# Shaping a nanobody against RusA

The site on endodeoxyribonuclease RusA poses a largely polar problem. It combines a strand with exposed backbone groups, a helix bearing charged and amide side chains, and neighbouring loops. Water already satisfies many such groups, so a binder must replace the hydrogen bonds it displaces while finding enough surface to pack against.

The target sequence: MISLTIHMVLFSKARPRVTSRGTFMPKDYQDKRKEMLRQIKEQYQGEPLEGPIRLELDVYGEGRADADNIIGAFMDTANKVLWVDDRVSIIPEIQVRWKKAARGSSRWEVRIYPLNCEQEPLF

The starting nanobody (VHH): QVQLVESGGGLVQAGGSLRLSCAASGFTISSQYVRWYRQAPGKEREWVAAISGSGDSTYYADSVKGRFTISRDNAKNTVYLQMNSLKPEDTAVYYCNVNVPLGPYTNEPYWGQGTQVTVSA

Here is the predicted structure of the unmutated complex.
């Protein structure tokens, strides 16, 4: 299994911005992605998992953002770093839980389990 | 065998100081991301502090920022938590945690057995 704790405020995946110079992600989102990626790489130097995997994500924070955008921010950042690709055949199981916490205690607790087609998870 | 042992807990009056140690054996802690957690009776385990593998980054929960300092001594294969200006609400069992790669697709979590800190009013 892989286990990580990312010490960051909760943030949402941003929508791309279309400009005359092209399509790009907002700078604030890019900066948060870079910091999250830095913390991931400090805690996991192994290979991206080839799947299938179960992702468990516990997020701690004030709970004002949409759930899909919180999940999207983490998965966008972790793609090709923790797993080889974000297809459902690679990540068939996702559990997400939110727990209320103060901003200074905001964090993302991540657990990733390999799923073996011949074996099921133990309780 | 990977093992973590916390020490340095005890009874102290409010306003006092303690230094906790997390000694590692079976692996080298010097390149590892190390965290301190605490758990008071009847409460969930809460994160307290962390130090990066390089030692360039330290992180603290708001409740301890400015009072606690995490550091490492690579020669002793040990991480420390210096706790100053202790308050009764700091009373808890303190645990260190490290995630150790045992292969190319893992970073298995390891925990010490904990050390009790009790802060009297």
């Amino acid at each position: 299994m892989i286990s990580l704790t990312i010490h960051m405020v909760l943030f949402s995946k941003a929508r791309p911005r279309v400009t005359s110079r092209g399509t790009f992600m907002p700078k604030d989102y890019q900066d948060k992605r870079k910091e999250m990626l830095r913390q991931i790489k400090e805690q996991y130097q192994g290979e991206p998992l080839e799947g299938p995997i179960r992702l468990e994500l516990d997020v701690y924070g004030e709970g004002r953002a949409d759930a899909d955008n919180i999940i999207g921010a983490f998965m966008d950042t972790a793609n090709k770093v923790l797993w080889v690709d974000d297809r459902v055949s690679i990540i068939p199981e996702i559990q997400v839980r939110w727990k209320k916490a103060a901003r200074g205690s905001s964090r993302w607790e991540v657990r990733i389990y390999p799923l073996n087609c011949e074996q099921e998870p133990l309780f | 065998q990977v093992q973590l042992v916390e020490s340095g807990g005890g009874l102290v009056q409010a306003g006092g100081s303690l230094r906790l140690s997390c000694a590692a054996s079976g692996f080298t802690i010097s390149s590892q991301y190390v965290r301190w957690y605490r758990q008071a009776p009847g409460k969930e385990r809460e994160w307290v502090a962390a130090i990066s593998g390089s030692g360039d980054s330290t992180y603290y929960a708001d409740s301890v920022k400015g009072r606690f300092t995490i550091s490492r001594d690579n020669a002793k294969n040990t991480v420390y938590l210096q706790m100053n200006s202790l308050k009764p609400e700091d009373t808890a069992v303190y645990y260190c945690n490290v995630n150790v790669p045992l292969g190319p697709y893992t970073n298995e979590p390891y925990w010490g057995q904990g050390t009790q800190v009790t802060v009297s009013a």

Residues are numbered sequentially along each chain, without an antibody numbering scheme. All structures here, and all verdicts on whether binding rises, falls or holds, come from computation rather than measurement.

In the starting model, the binder's CDR3 lies along target M1 to S3 and reaches the target loop from Y44 to L49. CDR1, CDR2 and nearby framework residues cover target T5, H7 and part of the helix. Each variant makes one substitution in the parent, meaning the best design so far.

## 1. N99->Q

Would N99->Q in CDR3 make the binder better? Probably not; it looks far worse. Binder N99 hydrogen-bonds to the backbone of target S3, whereas the glutamine variant cannot be placed reliably on the target. Glutamine offers the same amide one carbon farther out, which suggests that the group's exact reach matters.

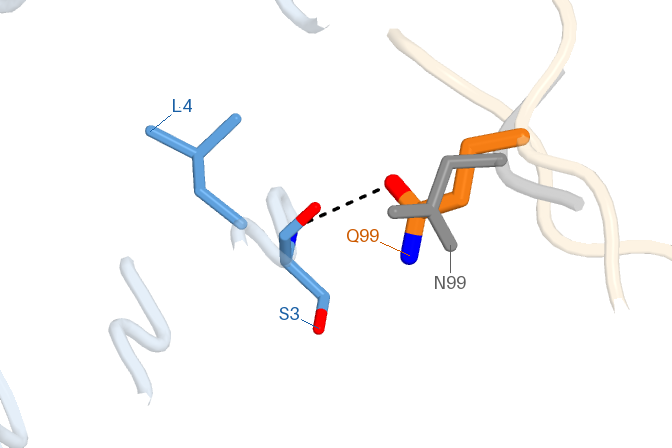
N99->Q beside target S3 and L4, with the old side chain gray, the new one orange and target residues blue. Only one of the repeated predictions is pictured each time, with dashes for its possible hydrogen bonds; some don't hold up in repeat predictions, and the text doesn't count them.

## 2. A50->S

Does the A50->S variant, altered in CDR2, retain less affinity than the parent? No, it is predicted to hold more. Alanine only grazes target H7, while serine rests against it and forms a hydrogen bond. The hydroxyl probably supplies a polar partner for the histidine at little cost in space. This variant becomes the parent.

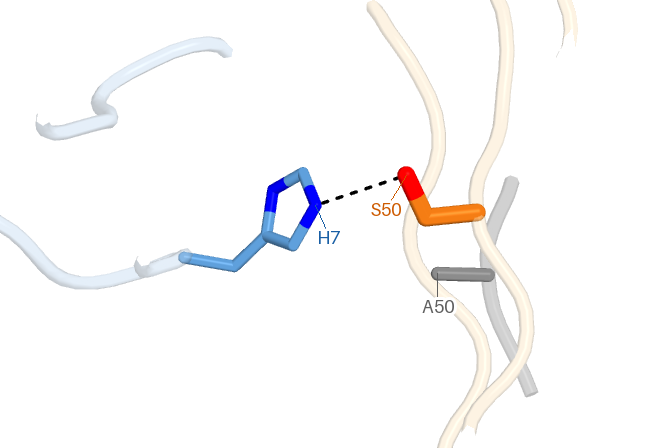
A50->S shown with target H7.

## 3. N107->Q

Does N107->Q in CDR3 leave binding unchanged? No, predicted binding drops sharply. Binder N107 pairs its backbone with that of target M1, lies against target I2 and Y44, and hydrogen-bonds to the target backbone at S3 and Q43. With glutamine, no dependable binding arrangement emerges. The longer side chain probably cannot fit this network of closely spaced partners.

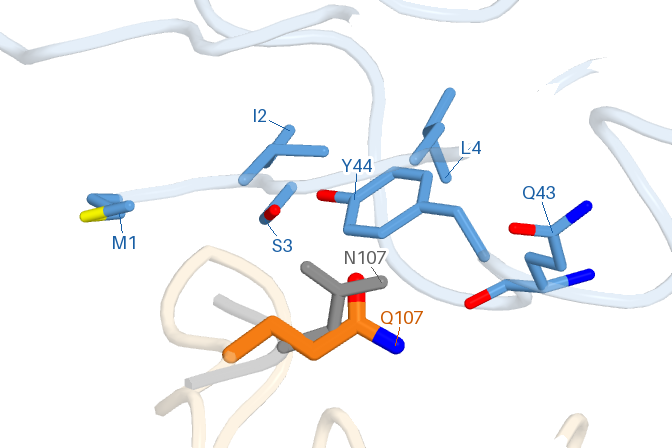
The N107->Q variant laid onto the parent's pose, with target M1 to L4, Q43 and Y44.

## 4. N107->L

Would the N107->L variant bind more weakly than the parent, or more strongly? Much more weakly, most likely. The model finds no convincing placement, so there are no new contacts to compare. Leucine is close to asparagine in size, but its side chain cannot hydrogen-bond. Taken with the glutamine result, this suggests that the position needs both polarity and a short reach.

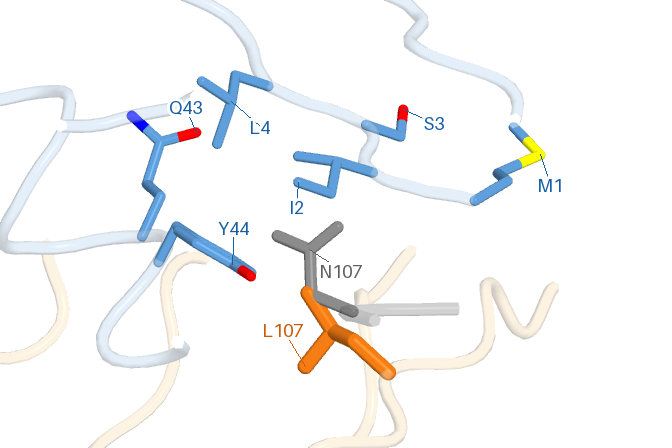
The N107->L variant overlaid on the parent's pose, with target M1 to L4, Q43 and Y44.

## 5. S54->P

Would S54->P in CDR2 improve the binder? Probably not; it looks unchanged. Serine and proline alike only brush target E42, and this peripheral position seems to tolerate a more rigid residue. A salt bridge seen in the parent, between binder R35 and target E109, disappears without evident cost. The parent keeps S54.

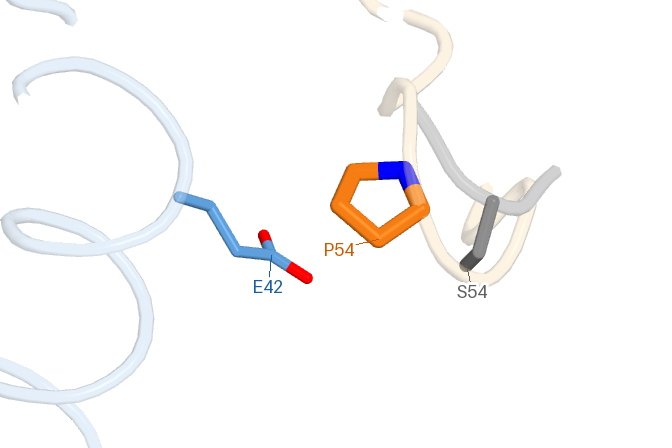
S54->P shown with target E42.

## 6. Y59->L

Does Y59->L in CDR2 leave the binder with less affinity than the parent? Yes, far less is predicted. The tyrosine lies against target H7, whereas leucine makes only glancing contact with target H7 and Q39. Elsewhere, binder R35 loses its packing against target T5, and binder R35 and Y37 both lose their bonds to target E109.

New hydrogen bonds, from the binder's G53 backbone to target E42 and from binder T106 to the target's M1 backbone, do not compensate. A branched aliphatic group is probably a poor substitute for a flat ring beside the histidine.

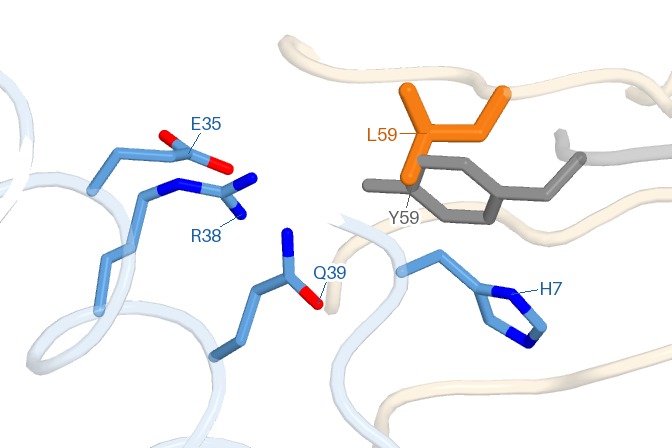
Y59->L with target H7, E35, R38 and Q39.

## 7. N99->T

Is binding unchanged by N99->T in CDR3? No, it is predicted to fall. Binder N99 both packs against target S3 and bonds to its backbone, while threonine scarcely reaches target S3 and Q43. Binder R35 also trades its salt bridge with target E109 for a hydrogen bond to target Q43. With glutamine apparently too long and threonine too short, asparagine seems to match the distance to the strand.

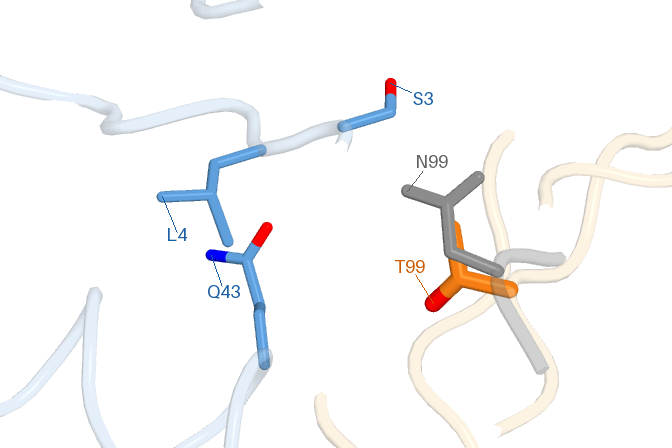
N99->T with target S3, L4 and Q43.

## 8. S57->D

Would S57->D in CDR2 weaken binding or strengthen it? Probably neither; the prediction is roughly equal to the parent's. Serine lightly touches target R38, so an acid here might seem able to form a salt bridge. Yet the aspartate finds no lasting contact, and the binder sits in a different pose. The substitution is not carried forward.

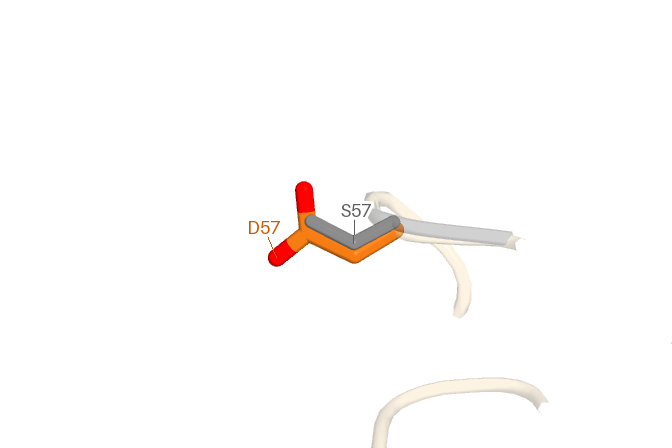
S57->D with the parent laid onto the new pose and no target residue close enough to draw.

## 9. S52->D

Would S52->D in CDR2 make a better binder? Probably not; it looks worse. Serine only skims target E42, while aspartate presses against it and brings two negative charges together. That repulsion is the likely cost. The binder's G53 backbone gains a hydrogen bond to target E42, and binder R35 swaps its salt bridge to target E109 for a hydrogen bond to target Q43, but the balance stays unfavorable.

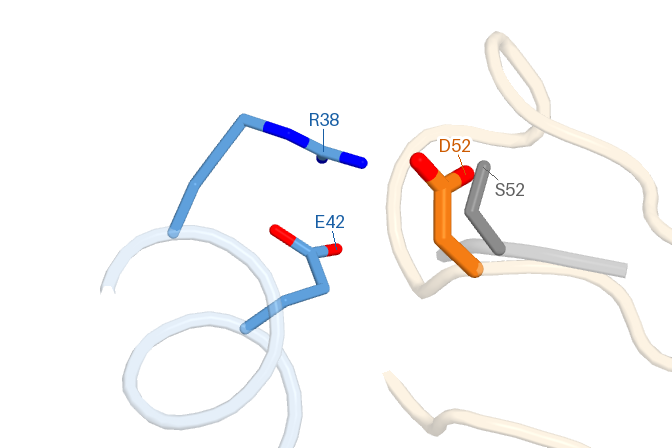
S52->D with target R38 and E42.

## 10. R35->Y

Does the R35->Y variant, altered in CDR1, retain less affinity than the parent? No, it is predicted to hold far more. Arginine packs against target T5, hydrogen-bonds to it and forms the salt bridge with target E109. Tyrosine gives up that bridge, keeps the packing, and hydrogen-bonds to both the target's T5 backbone and target Q43. Binder D62 also gains contact with target A102, and binder P109 with target S3.

A rigid ring that links strand and helix plausibly suits this spot better than a flexible, charged chain that is costly to strip of water. This variant, carrying S50 and Y35, becomes the parent.

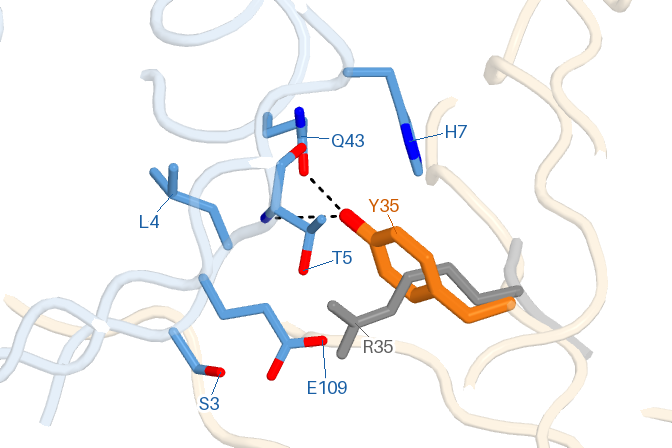
R35->Y with target S3, L4, T5, H7, Q43 and E109.

## 11. N107->T

Does N107->T in CDR3 leave binding as it is? No, computed binding goes down. Threonine keeps the backbone pairing with target M1, a hydrogen bond to the target's S3 backbone and contact with target Y44. It lacks asparagine's backbone pairing with target S3, packing against target I2 and bond to target Q43.

Nearby, binder T106 gains a hydrogen bond to the target's M1 backbone, while binder E108 and P109 lose their packing against target M1 and S3, respectively. A short polar residue apparently does part of asparagine's job, which would explain a milder loss than with glutamine or leucine.

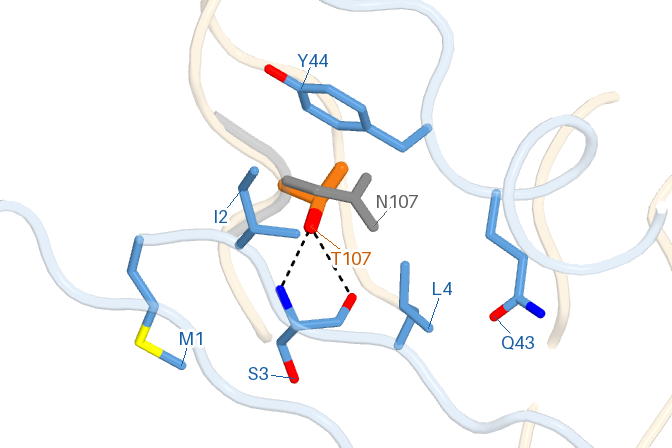
N107->T with target M1 to L4, Q43 and Y44.

## 12. Y59->F

Would the Y59->F variant bind more weakly than the parent, or more strongly? Probably neither; the two are predicted to be about equal. Phenylalanine rests against target H7 just as this CDR2 tyrosine does. Set beside the leucine result, this points to the aromatic ring as the useful part, with the hydroxyl dispensable. The parent keeps Y59.

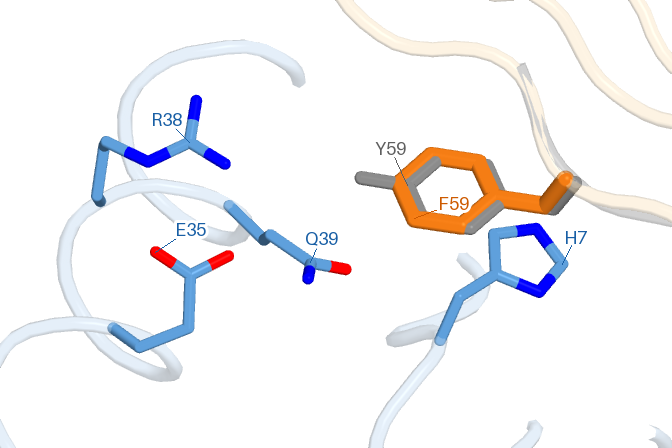
Y59->F with target H7, E35, R38 and Q39.

## 13. Y59->S

Would Y59->S make the binder better? Probably not; it looks much worse. The ring that meets target H7 is gone, and the variant settles into no trustworthy pose. Serine offers a hydroxyl without a ring, the reverse of phenylalanine, so the result supports a need for aromatic packing here.

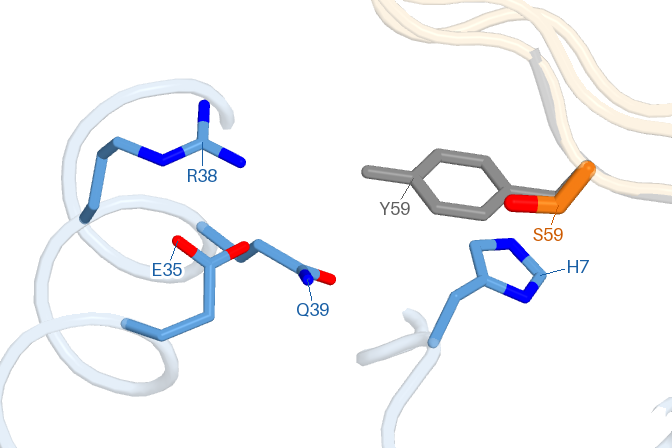
The Y59->S variant laid onto the parent's pose, with target H7, E35, R38 and Q39.

## 14. Y33->D

Does Y33->D in CDR1 cost the binder affinity? Yes, it is expected to retain far less. In the parent, binder Y33 hydrogen-bonds to target E42 and lies across target E42 and Q43. Aspartate keeps only the Q43 packing and puts a negative charge near the glutamate. Binder Y35 also loses its bond to the target's T5 backbone. Removing the ring probably unsettles this whole patch, and repulsion may add to the cost.

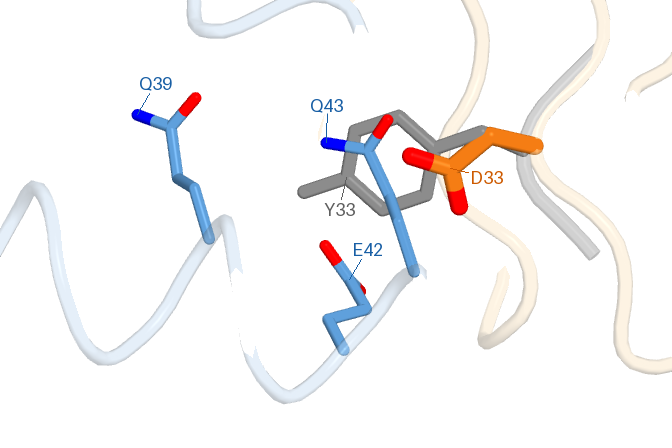
Y33->D with target Q39, E42 and Q43.

## 15. S31->R

Does S31->R in CDR1 leave binding unchanged? Yes, it is predicted to stay about the same. Arginine, like serine, makes only marginal contact with target E42, and no salt bridge appears. An opposite charge in the neighbourhood seems to add little unless it actually engages its partner. The parent keeps S31.

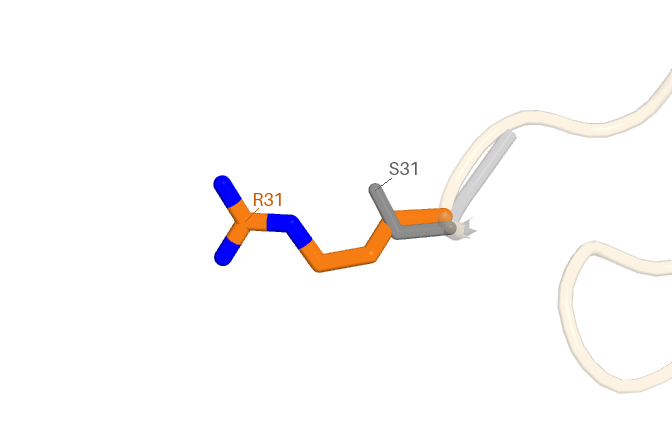
S31->R, with no target residue near enough to be drawn.

## 16. Y105->L

Would Y105->L in CDR3 make binding weaker or stronger? Far weaker, according to the prediction. Binder Y105 spreads over target E47, P48 and L49, while the leucine variant has no reliable modelled position. Aromatic rings often pack well against proline, and leucine may lack the broad face this loop needs, although this variant does not separate the ring's role from the hydroxyl's.

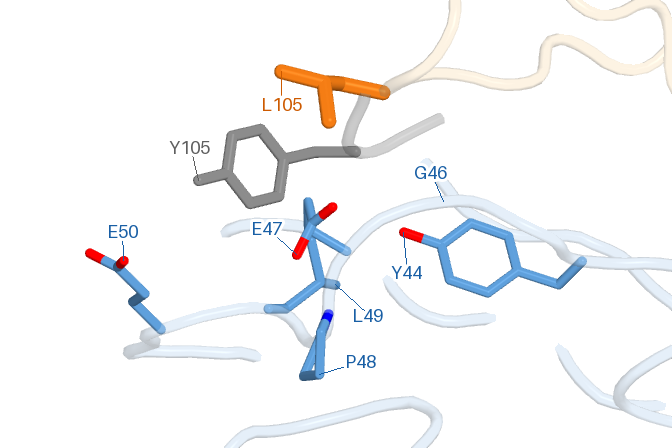
The Y105->L variant overlaid on the parent's pose, with target Y44 and G46 to E50.

## 17. Y33->N

Would Y33->N in CDR1 improve the binder? Probably not; it looks far worse. Asparagine still meets target Q43 but loses tyrosine's packing and hydrogen bond with target E42. Binder Y35 again loses its bond to the target's T5 backbone. Binder E108 and P109 stop packing against target M1 and S3, though binder T106 gains a bond to the target's M1 backbone. Since a neutral residue also fares so badly, the missing tyrosine explains both results at this position better than charge does.

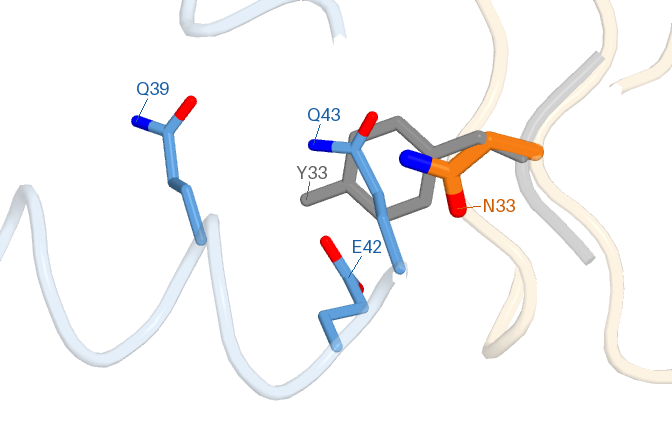
Y33->N with target Q39, E42 and Q43.

## 18. S50->I

Does the S50->I variant retain less affinity than the parent? Yes, it is predicted to keep much less. The CDR2 serine touches and hydrogen-bonds to target H7, whereas isoleucine yields no credible complex. Alanine also lacks the hydroxyl yet supports a bound pose, so isoleucine's branched bulk is the likelier cause of so large a loss.

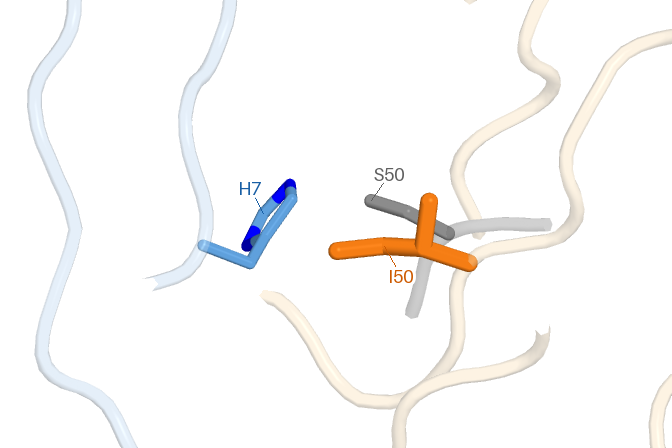
S50->I shown with target H7.

## The resulting design

The best design overall carries R35->Y + A50->S and is predicted to bind far better than the starting nanobody, with a confidently modelled interface.

Its sequence: QVQLVESGGGLVQAGGSLRLSCAASGFTISSQYVYWYRQAPGKEREWVASISGSGDSTYYADSVKGRFTISRDNAKNTVYLQMNSLKPEDTAVYYCNVNVPLGPYTNEPYWGQGTQVTVSA

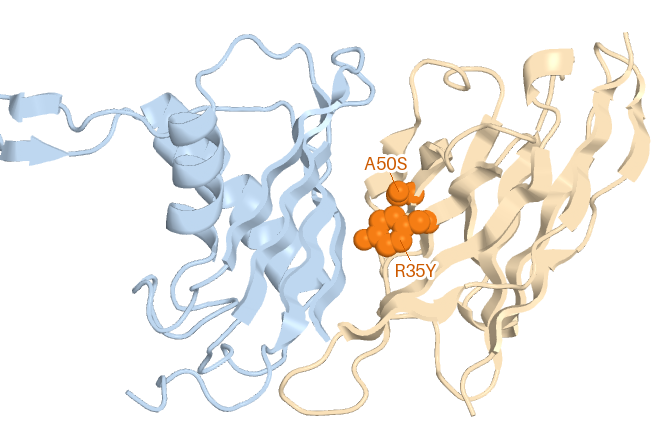
The whole final complex, with the target pale blue, the binder pale orange and the side chains changed by R35->Y + A50->S as orange spheres.

## What does this target want from a binder?

The predictions favor precisely sized polar groups along the target's backbone. Asparagine does best among the residues tried at binder positions 99 and 107, where even one extra carbon is costly. Around them, the models favor aromatic side chains: binder Y35 linking target T5 and Q43, binder Y33 over target E42 and Q43, and binder Y105 on the loop around target P48. Target H7 appears best served by a small hydrogen-bonding serine at binder position 50 and a tyrosine or phenylalanine at 59. Binder framework residues Y37, E44, W47 and D62 also make contacts, though no variant tests them.

The predictions argue against replacing those rings with smaller side chains, adding bulk at binder position 50, or placing an acid against target E42. The substitutions tried at peripheral binder positions 31, 54 and 57 make little difference. The computed gains come from side chains that pack against the target and hydrogen-bond to it at once, even at the price of a salt bridge.